The target is a MarR family winged helix-turn-helix transcriptional regulator from uncultured Methanobrevibacter sp.

Target sequence: MKRAYDDLNPTDLTYLINIFYHQNCSQRDLADLLFVSESNVAQIIKRLERNEYITRTPDERNKSRKIINLTVKGKNTVFMIIKNMYEWEAEFFKDYSSEDVGKFKRMLYEYSQKTINSS

Starting nanobody, numbered sequentially along the chain: QVQLQESGGGLVQAGGSLRLSCAASGRTFLYFRSGWFRQAPGKEREFVTAINVIDGSTNYADSVKGRFTISRDNAKNTAYLQMNSLKPEDTAVYYCAGTRGFGPLGLFLTVYWGQGTQVTVSS

Computed backbone of the complex, before any changes:
């Protein structure tokens, strides 16, 4: 059972996981990663910050740019999610080829992104 | 390593059209998404459009909706940007980009960038 986090949706998870993976990214970096506008990113980041999953601090190299990092709550949440995903992936795909697994991962990513980009 | 090569940029009069191409090459995995960004002189790079490599669904920045169309030929691993009704405001270096996933369920993302191609729209 994935832990019930009433204040997180699938889009939020994609953001948190990539904030974890990329370390010290900005809102523009996330917009680039997710192929969406910075305004779309800002809406999600504001909610994640309000719910205490992330913090924003000024970039020492460019004060107009804010660096996004996970809080202790955010790190613990993402770590548990990643661990559960690896365990599920290993069991679910143990009999599938790497090519088929790759196709599935692309489909899952695109499915999760449709709610971000629907207009 | 994936390499992206844009082509098709140039000078065009306002109201005209251009078609950009982005060919992907190299030893690599399939992209999850292909897309285009642009950067005008003195401005930050901005999102233009993206296409889902699997189901073909698209999204567009508001400033280009109805004028630009993204498409993809998966057999050639090439994305296309058809730009119609061009305006001087569309003048920029256009970058193609692709995302690839790693890690659990492919959710760790990396973006690969092309070198850019200049599009200049004269009034």
């Amino acid at each position: 059972m994935k832990r019930a986090y009433d204040d997180l949706n699938p889009t939020d998870l994609t953001y948190l996981i990539n904030i974890f993976y990329h370390q010290n990214c900005s809102q523009r970096d996330l917009a680039d990663l997710l192929f969406v506008s910075e305004s779309n990113v800002a809406q999600i980041i504001k909610r994640l910050e309000r719910n205490e999953y992330i913090t924003r601090t000024p970039d020492e190299r460019n004060k107009s740019r804010k660096i996004i990092n996970l809080t202790v709550k955010g790190k613990n949440t993402v770590f548990m999610i990643i661990k559960n995903m690896y365990e599920w992936e290993a069991e679910f795909f143990k009999d599938y080829s790497s090519e088929d697994v790759g196709k599935f991962k692309r489909m899952l990513y695109e499915y999760s992104q449709k709610t971000i980009n629907s207009s | 390593q994936v390499q992206l090569q844009e082509s098709g940029g140039g000078l065009v009069q306002a109201g005209g059209s251009l078609r950009l191409s982005c060919a992907a090459s190299g030893r690599t995995f399939l992209y999850f998404r292909s897309g285009w960004f642009r950067q005008a002189p003195g401005k930050e790079r901005e999102f233009v459009t993206a296409i889902n490599v699997i189901d073909g669904s698209t999204n567009y920045a508001d400033s280009v909706k109805g004028r630009f169309t993204i498409s993809r030929d998966n057999a050639k691993n090439t994305a296309y940007l058809q730009m119609n009704s061009l305006k001087p405001e569309d003048t920029a270096v256009y970058y193609c980009a692709g995302t690839r996933g790693f890690g659990p369920l492919g959710l760790f993302l990396t973006v690969y960038w092309g070198q850019g191609t200049q599009v200049t729209v004269s009034s």

All structures and outcomes here are computed predictions, and none has been tested by experiment.

## Trial 1: L30Q, R33L, S57G

Problem: The starting nanobody is the template, the best design so far. Its R33, in CDR1, rests against target F35, while L30 (CDR1) and S57 (CDR2) make no stable contact. What do L30Q, R33L and S57G do together?

Solution: The variant scores far below the template and has no reliable pose. Losing the long arginine beside target F35 may be responsible, but the edits cannot be separated.

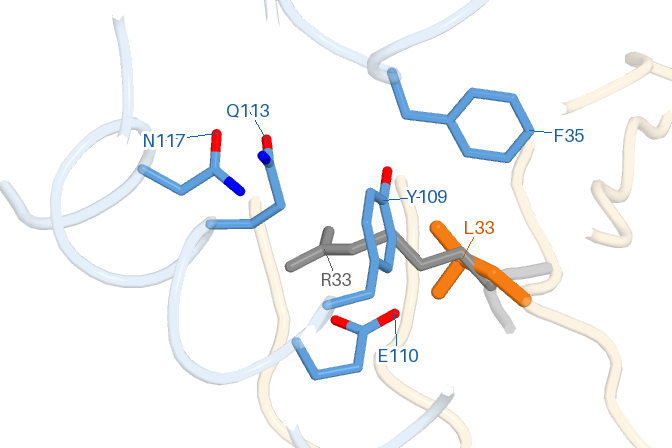
R33L overlaid on the template's pose near target F35, Y109 and E110, with the old side chain gray, the new one orange and target residues blue. Here and below, any dashes link polar atoms that lie close in one sampled model; the text follows the consensus of the predictions, so the two can differ.

## Trial 2: F32L, R33S, F108A

Problem: In CDR1, binder F32 has no stable contact and R33 lies on target F35. In CDR3, F108 packs against target I17, Y21 and I82. How does the design fare with F32L, R33S and F108A?

Solution: It is a much poorer predicted binder, and cannot be placed with confidence. Two large contacting side chains become small at once, which probably removes too much packing.

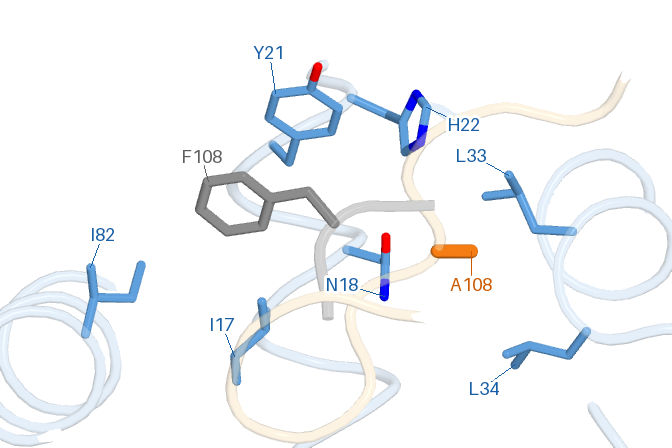
F108A overlaid on the template's pose, with target I17, Y21 and I82.

## Trial 3: L30I, F32G

Problem: Neither L30 nor F32 in the binder's CDR1 keeps a hold on the target. What follows from L30I and F32G?

Solution: The variant scores about level with the template, which stays. Neither new residue makes a lasting contact, though the pose shifts and binder F102 meets target Y21. The ring at position 32 appears dispensable in this design.

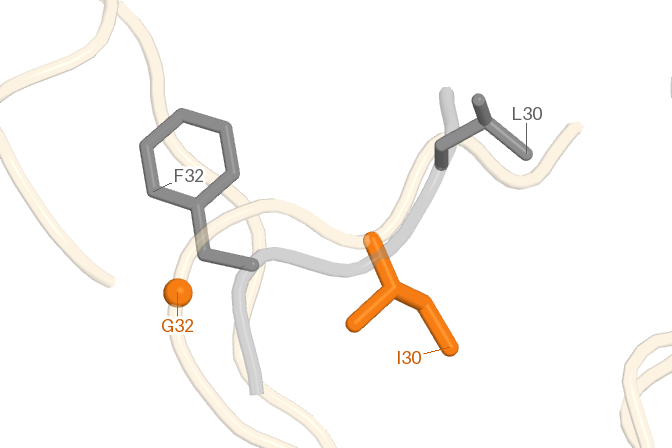
F32G and L30I, with the old binder overlaid on the new pose and no target residue close enough to draw.

## Trial 4: F32P, T99S

Problem: Binder F32 makes no stable contact, and T99, in CDR3, packs against target F35. What is the effect of F32P with T99S?

Solution: This variant scores above the template and replaces it, so both edits carry forward. P32 has no lasting contact, S99 still lies on target F35, and a shift in pose brings binder F102 against target Y21. That contact also arose in trial 3 without a gain, so it is not a sufficient explanation. Proline may stiffen CDR1, or serine may fit more easily.

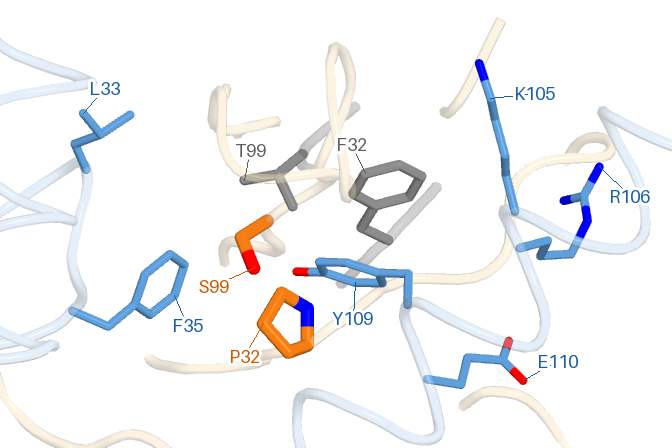
T99S and F32P, with target L33, F35, R106 and Y109.

## Trial 5: P32G, G103L, F108L

Problem: Binder P32 has no stable contact. In CDR3, G103 grazes target Y86, and F108 sits against target I17, Y21 and I82. Where do P32G, G103L and F108L leave the design?

Solution: It lands far below the template. The pose moves, G32 makes no stable contact, and both new leucines pack on target Y21. Position 108 loses target I17 and I82, binder F102 leaves Y21, and the backbone of binder L105 loses a hydrogen bond to target E89. The leucines plausibly rearrange CDR3, adding bulk at one place and removing a broad ring at another.

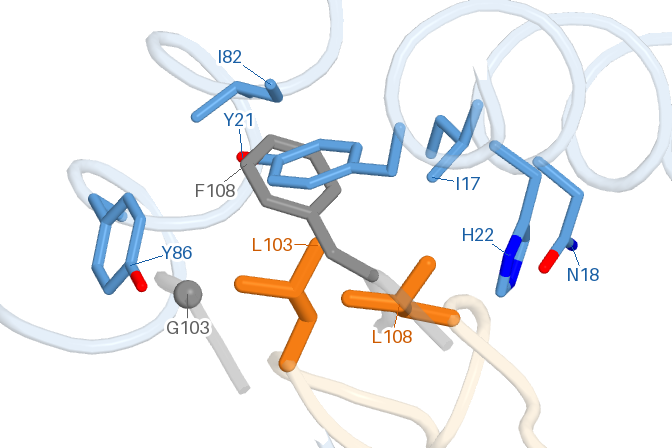
F108L and G103L, with target I17, Y21, I82 and Y86.

## Trial 6: R33I, N52H, F102W

Problem: Binder R33 contacts target F35, N52 in CDR2 has no steady partner, and F102 in CDR3 leans on target Y21. How do R33I, N52H and F102W compare with the template?

Solution: They give a much poorer predicted binder with no dependable pose. Tryptophan may be too large beside target Y21, or the branched isoleucine may be a poor substitute for arginine. This trial cannot tell which edit matters.

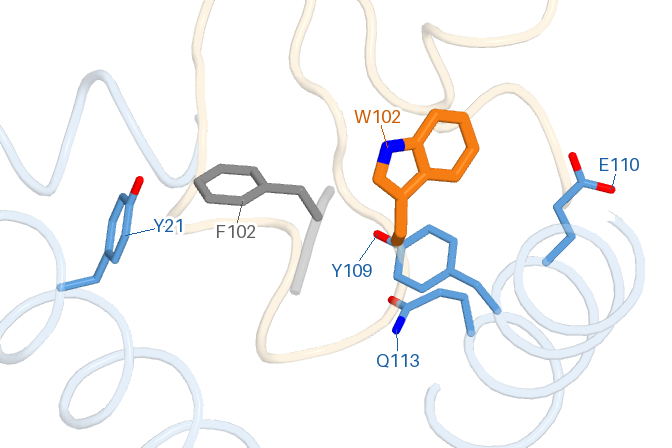
F102W overlaid on the template's pose, with target Y21, Y109, E110 and Q113.

## Trial 7: L30G

Problem: Binder L30, in CDR1, has no stable contact with the target. What happens with L30G alone?

Solution: The variant scores about the same, and the template is kept. G30 only brushes target R106. The leucine side chain seems to contribute little in this pose.

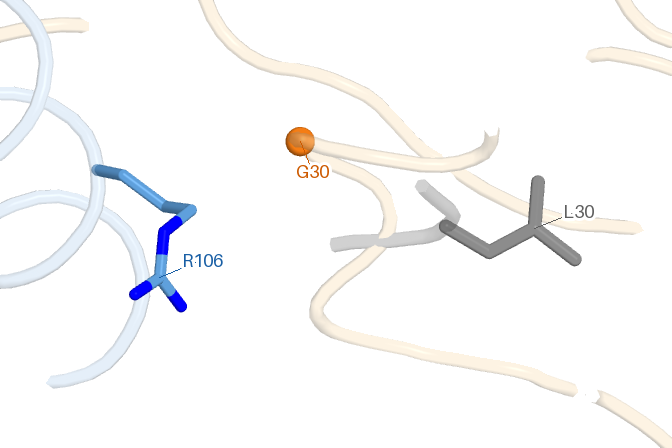
L30G near target R106, with the old binder overlaid on the new pose.

## Trial 8: L107V

Problem: In CDR3, binder L107 packs against target I17 and M85, and its backbone forms a hydrogen bond to target N18. What does L107V do?

Solution: It makes a better predicted binder, which becomes the template. V107 keeps the same packing partners and hydrogen bond, so the contacts do not explain the gain. Valine is shorter and branches next to the backbone, and may fit this hydrophobic patch with less strain or steady the loop.

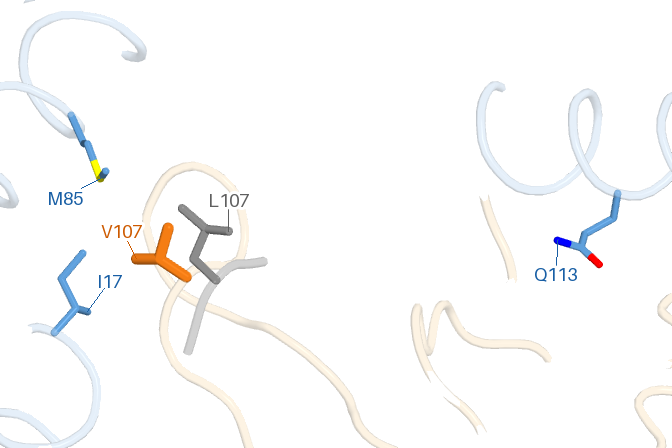
L107V, with target I17, M85 and Q113.

## Trial 9: T28V, F29Y, F108M

Problem: In CDR1, binder T28 has no stable contact and F29 skims target Y109. Binder F108 packs on target I17, Y21 and I82. What comes of T28V, F29Y and F108M?

Solution: The design scores far below the template. V28 finds no partner, and Y29 only grazes target R106 and Y109. M108 keeps target Y21 and I82 but loses I17. A flexible methionine probably fills this site less well than a flat ring, though the CDR1 edits may also contribute.

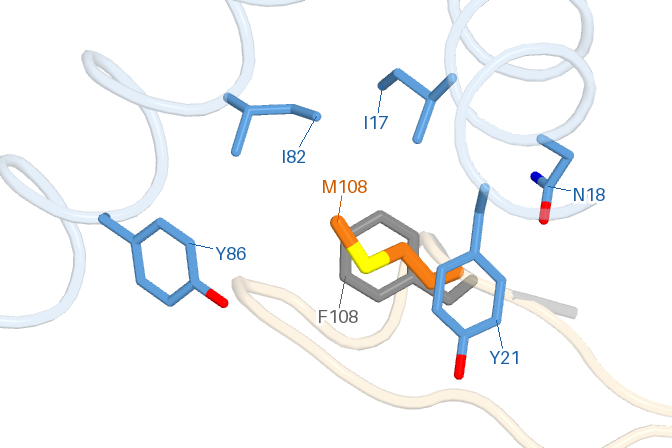
F108M, with target I17, Y21 and I82.

## Trial 10: G35S, G98Y

Problem: Binder G35 (CDR1) and G98 (CDR3) each make glancing contact with target F35. How does the design respond to G35S and G98Y?

Solution: It is a far poorer predicted binder, and no trustworthy pose emerges. The added side chains may take up room that target F35 needs, but neither edit is tested alone.

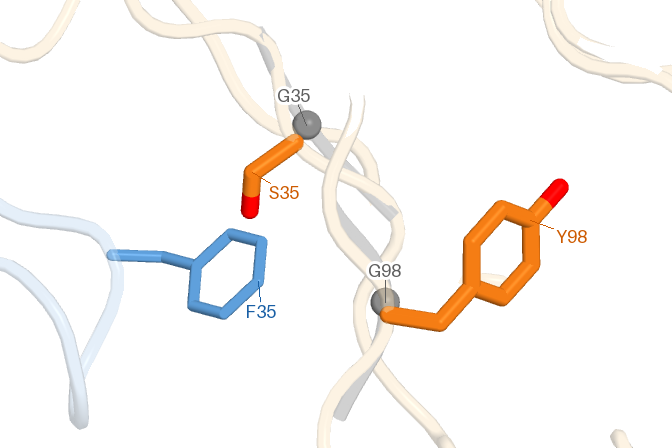
G35S and G98Y overlaid on the template's pose, with target F35.

## Trial 11: R33P, V107F, F108Y

Problem: Binder R33 touches target F35. Binder V107 packs on target I17 and M85, with a backbone hydrogen bond to N18, and binder F108 contacts target I17, Y21 and I82. What is the result of R33P, V107F and F108Y?

Solution: The variant falls far below the template, with its placement uncertain. Any of the edits could be the cause. Proline restricts the backbone, phenylalanine adds bulk where the smaller valine was favored, and tyrosine brings a hydroxyl to a largely nonpolar site.

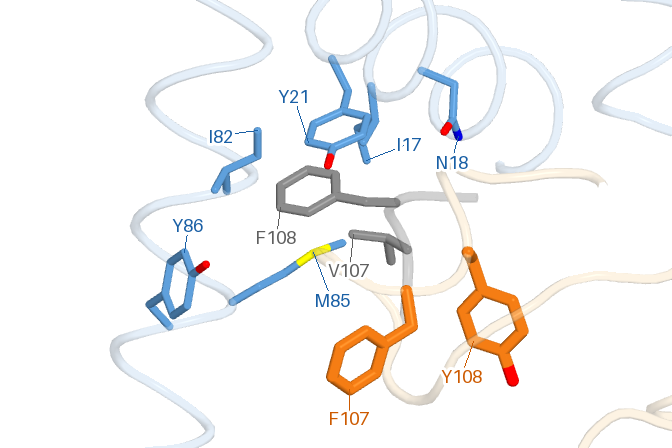
F108Y and V107F overlaid on the template's pose, with target I17, Y21, I82 and M85.

## Trial 12: L30G

Problem: In the current template, which carries V107, binder L30 packs against target Y109. What does L30G do in this setting?

Solution: The predicted binding is essentially unchanged, and the template stays. G30 has no stable contact, so the packing of leucine on target Y109 appears to be worth little.

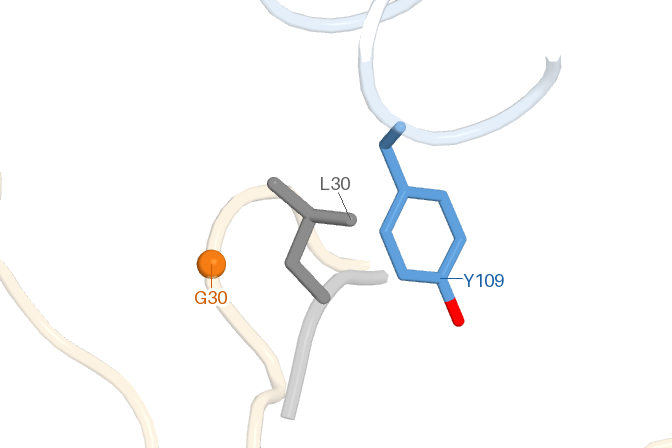
L30G, with target Y109.

## Trial 13: F108I

Problem: The ring of binder F108 lies against target I17, Y21 and I82. What happens when F108I is the only edit?

Solution: The variant scores far below the template. The pose shifts, and I108 instead packs on target L33 and makes backbone hydrogen bonds to target N18 and H22. Its neighbors find new partners too, with binder V107 moving onto target Y21. Binder P104 loses target Y86, and binder L105 loses target W88 and E89.

Here the loss belongs to position 108 alone, and hydrophobicity is evidently not enough. The phenyl ring probably holds CDR3 in register, which fits the poor results of the earlier variants that replace it.

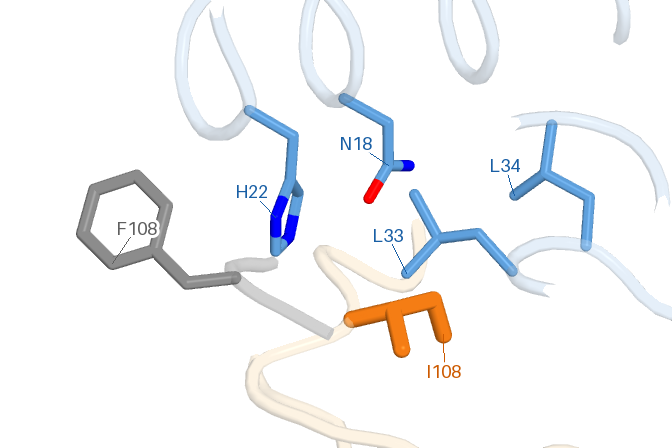
F108I with target N18, H22, L33 and L34, the old binder overlaid on the new pose.

## Trial 14: P32Y, G98R, S99Q

Problem: Binder P32 has no stable contact, G98 grazes target F35, and S99 packs against that same ring. How do P32Y, G98R and S99Q fare?

Solution: The result is a better predicted binder, and all three edits pass into the template. Y32 packs on target K105, R106 and Y109, and binder L30 now reaches K105 and R106 as well. Q99 packs on target F35 and Y109, and forms hydrogen bonds to Y109 and the backbone of target L33. R98 still only grazes target F35.

Tyrosine can lie along the nonpolar stems of lysine and arginine, and glutamine offers an amide with more reach than serine's hydroxyl. These contacts likely explain the gain, though no edit is isolated. Position 98 can evidently accept a large residue in this setting.

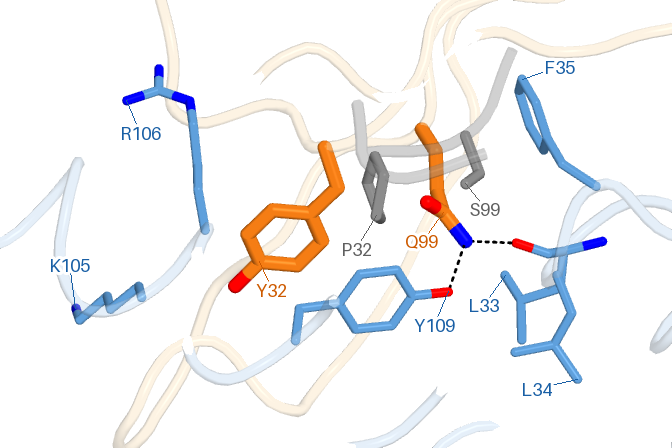
S99Q and P32Y, with target L33, F35, K105, R106 and Y109.

## Trial 15: Y32L, G103A

Problem: Binder Y32 packs on target K105, R106 and Y109, while binder G103 lightly touches target Y86, E89 and K105. What do Y32L and G103A bring?

Solution: The design scores far below the template. Neither new residue holds a contact, and the pose shifts. Binder L30 loses target K105 and R106, binder F102 moves from target Y21 to L108, and new backbone hydrogen bonds form to target N18 and Y111. Leucine may not replace the tyrosine's packing, or CDR3 may need glycine's flexibility at 103, which would also fit trial 5.

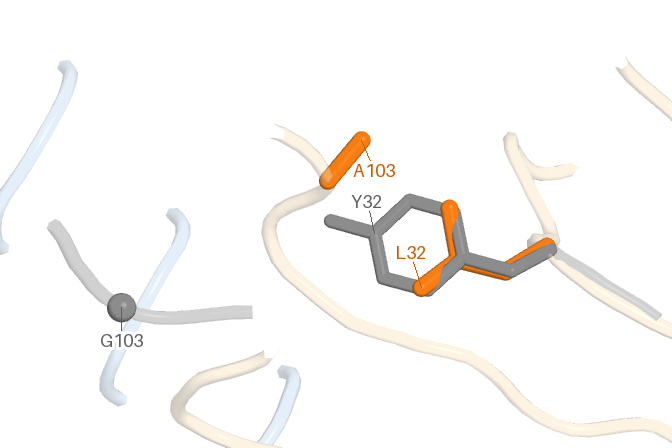
Y32L and G103A, with the old binder overlaid on the new pose and no target residue close enough to draw.

## Trial 16: A97V

Problem: Binder A97, at the base of CDR3, packs against target F35. What is the effect of A97V?

Solution: The variant scores about even with the template and is not carried forward. V97 still contacts target F35, and binder R33 gains target Y109. However, binder F47 loses target V36 and S37, and binder N59 loses its hydrogen bond to the backbone of target F35. The gains and losses may roughly cancel.

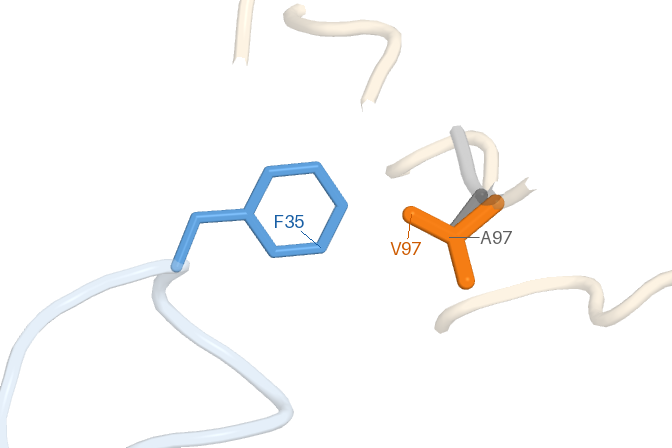
A97V, with target F35.

## The final design

The best design is the template from trial 14, a far better predicted binder than the start, with a confidently modelled interface. Relative to the start, it carries F32Y, G98R, T99Q and L107V.

Final sequence: QVQLQESGGGLVQAGGSLRLSCAASGRTFLYYRSGWFRQAPGKEREFVTAINVIDGSTNYADSVKGRFTISRDNAKNTAYLQMNSLKPEDTAVYYCARQRGFGPLGVFLTVYWGQGTQVTVSS

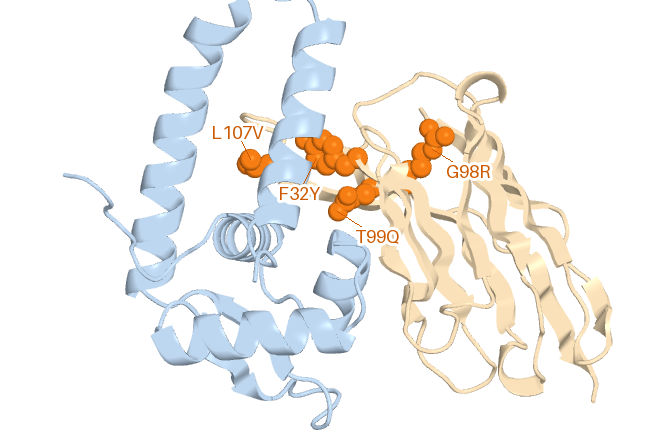
The whole final complex, with the target pale blue, the binder pale orange and side chains that differ from the start as orange spheres.

## What this target wants

The predictions favor a hydrophobic CDR3 with a particular shape. Binder position 108 needs phenylalanine against target I17, Y21 and I82, and position 107 prefers valine to leucine against target I17 and M85. Binder P104 and L105 cover the patch around target M85, Y86 and W88, while backbone hydrogen bonds tie the loop to target N18, H22 and E89.

Target F35 is a second anchor, surrounded by binder R33, F37, F47, A50, A97, Q99 and V111. Nearby, framework E44 and R45 form salt bridges with target R28 and D32, respectively, though no trial tests them.

Along the target helix bearing K105, R106 and Y109, the predictions favor an aromatic tyrosine at binder 32 and a long, polar glutamine at 99, introduced together with R98. In the final model, binder R33 and D55 also pair with target E110 and K114, respectively.

Above all, the predictions argue against replacing binder F108. They also discourage replacing R33, enlarging G35 or G103, and placing a ring at 107, although those edits always come with others. Position 30 is tolerant in the templates where it is varied, and position 97 accepts valine without a predicted gain.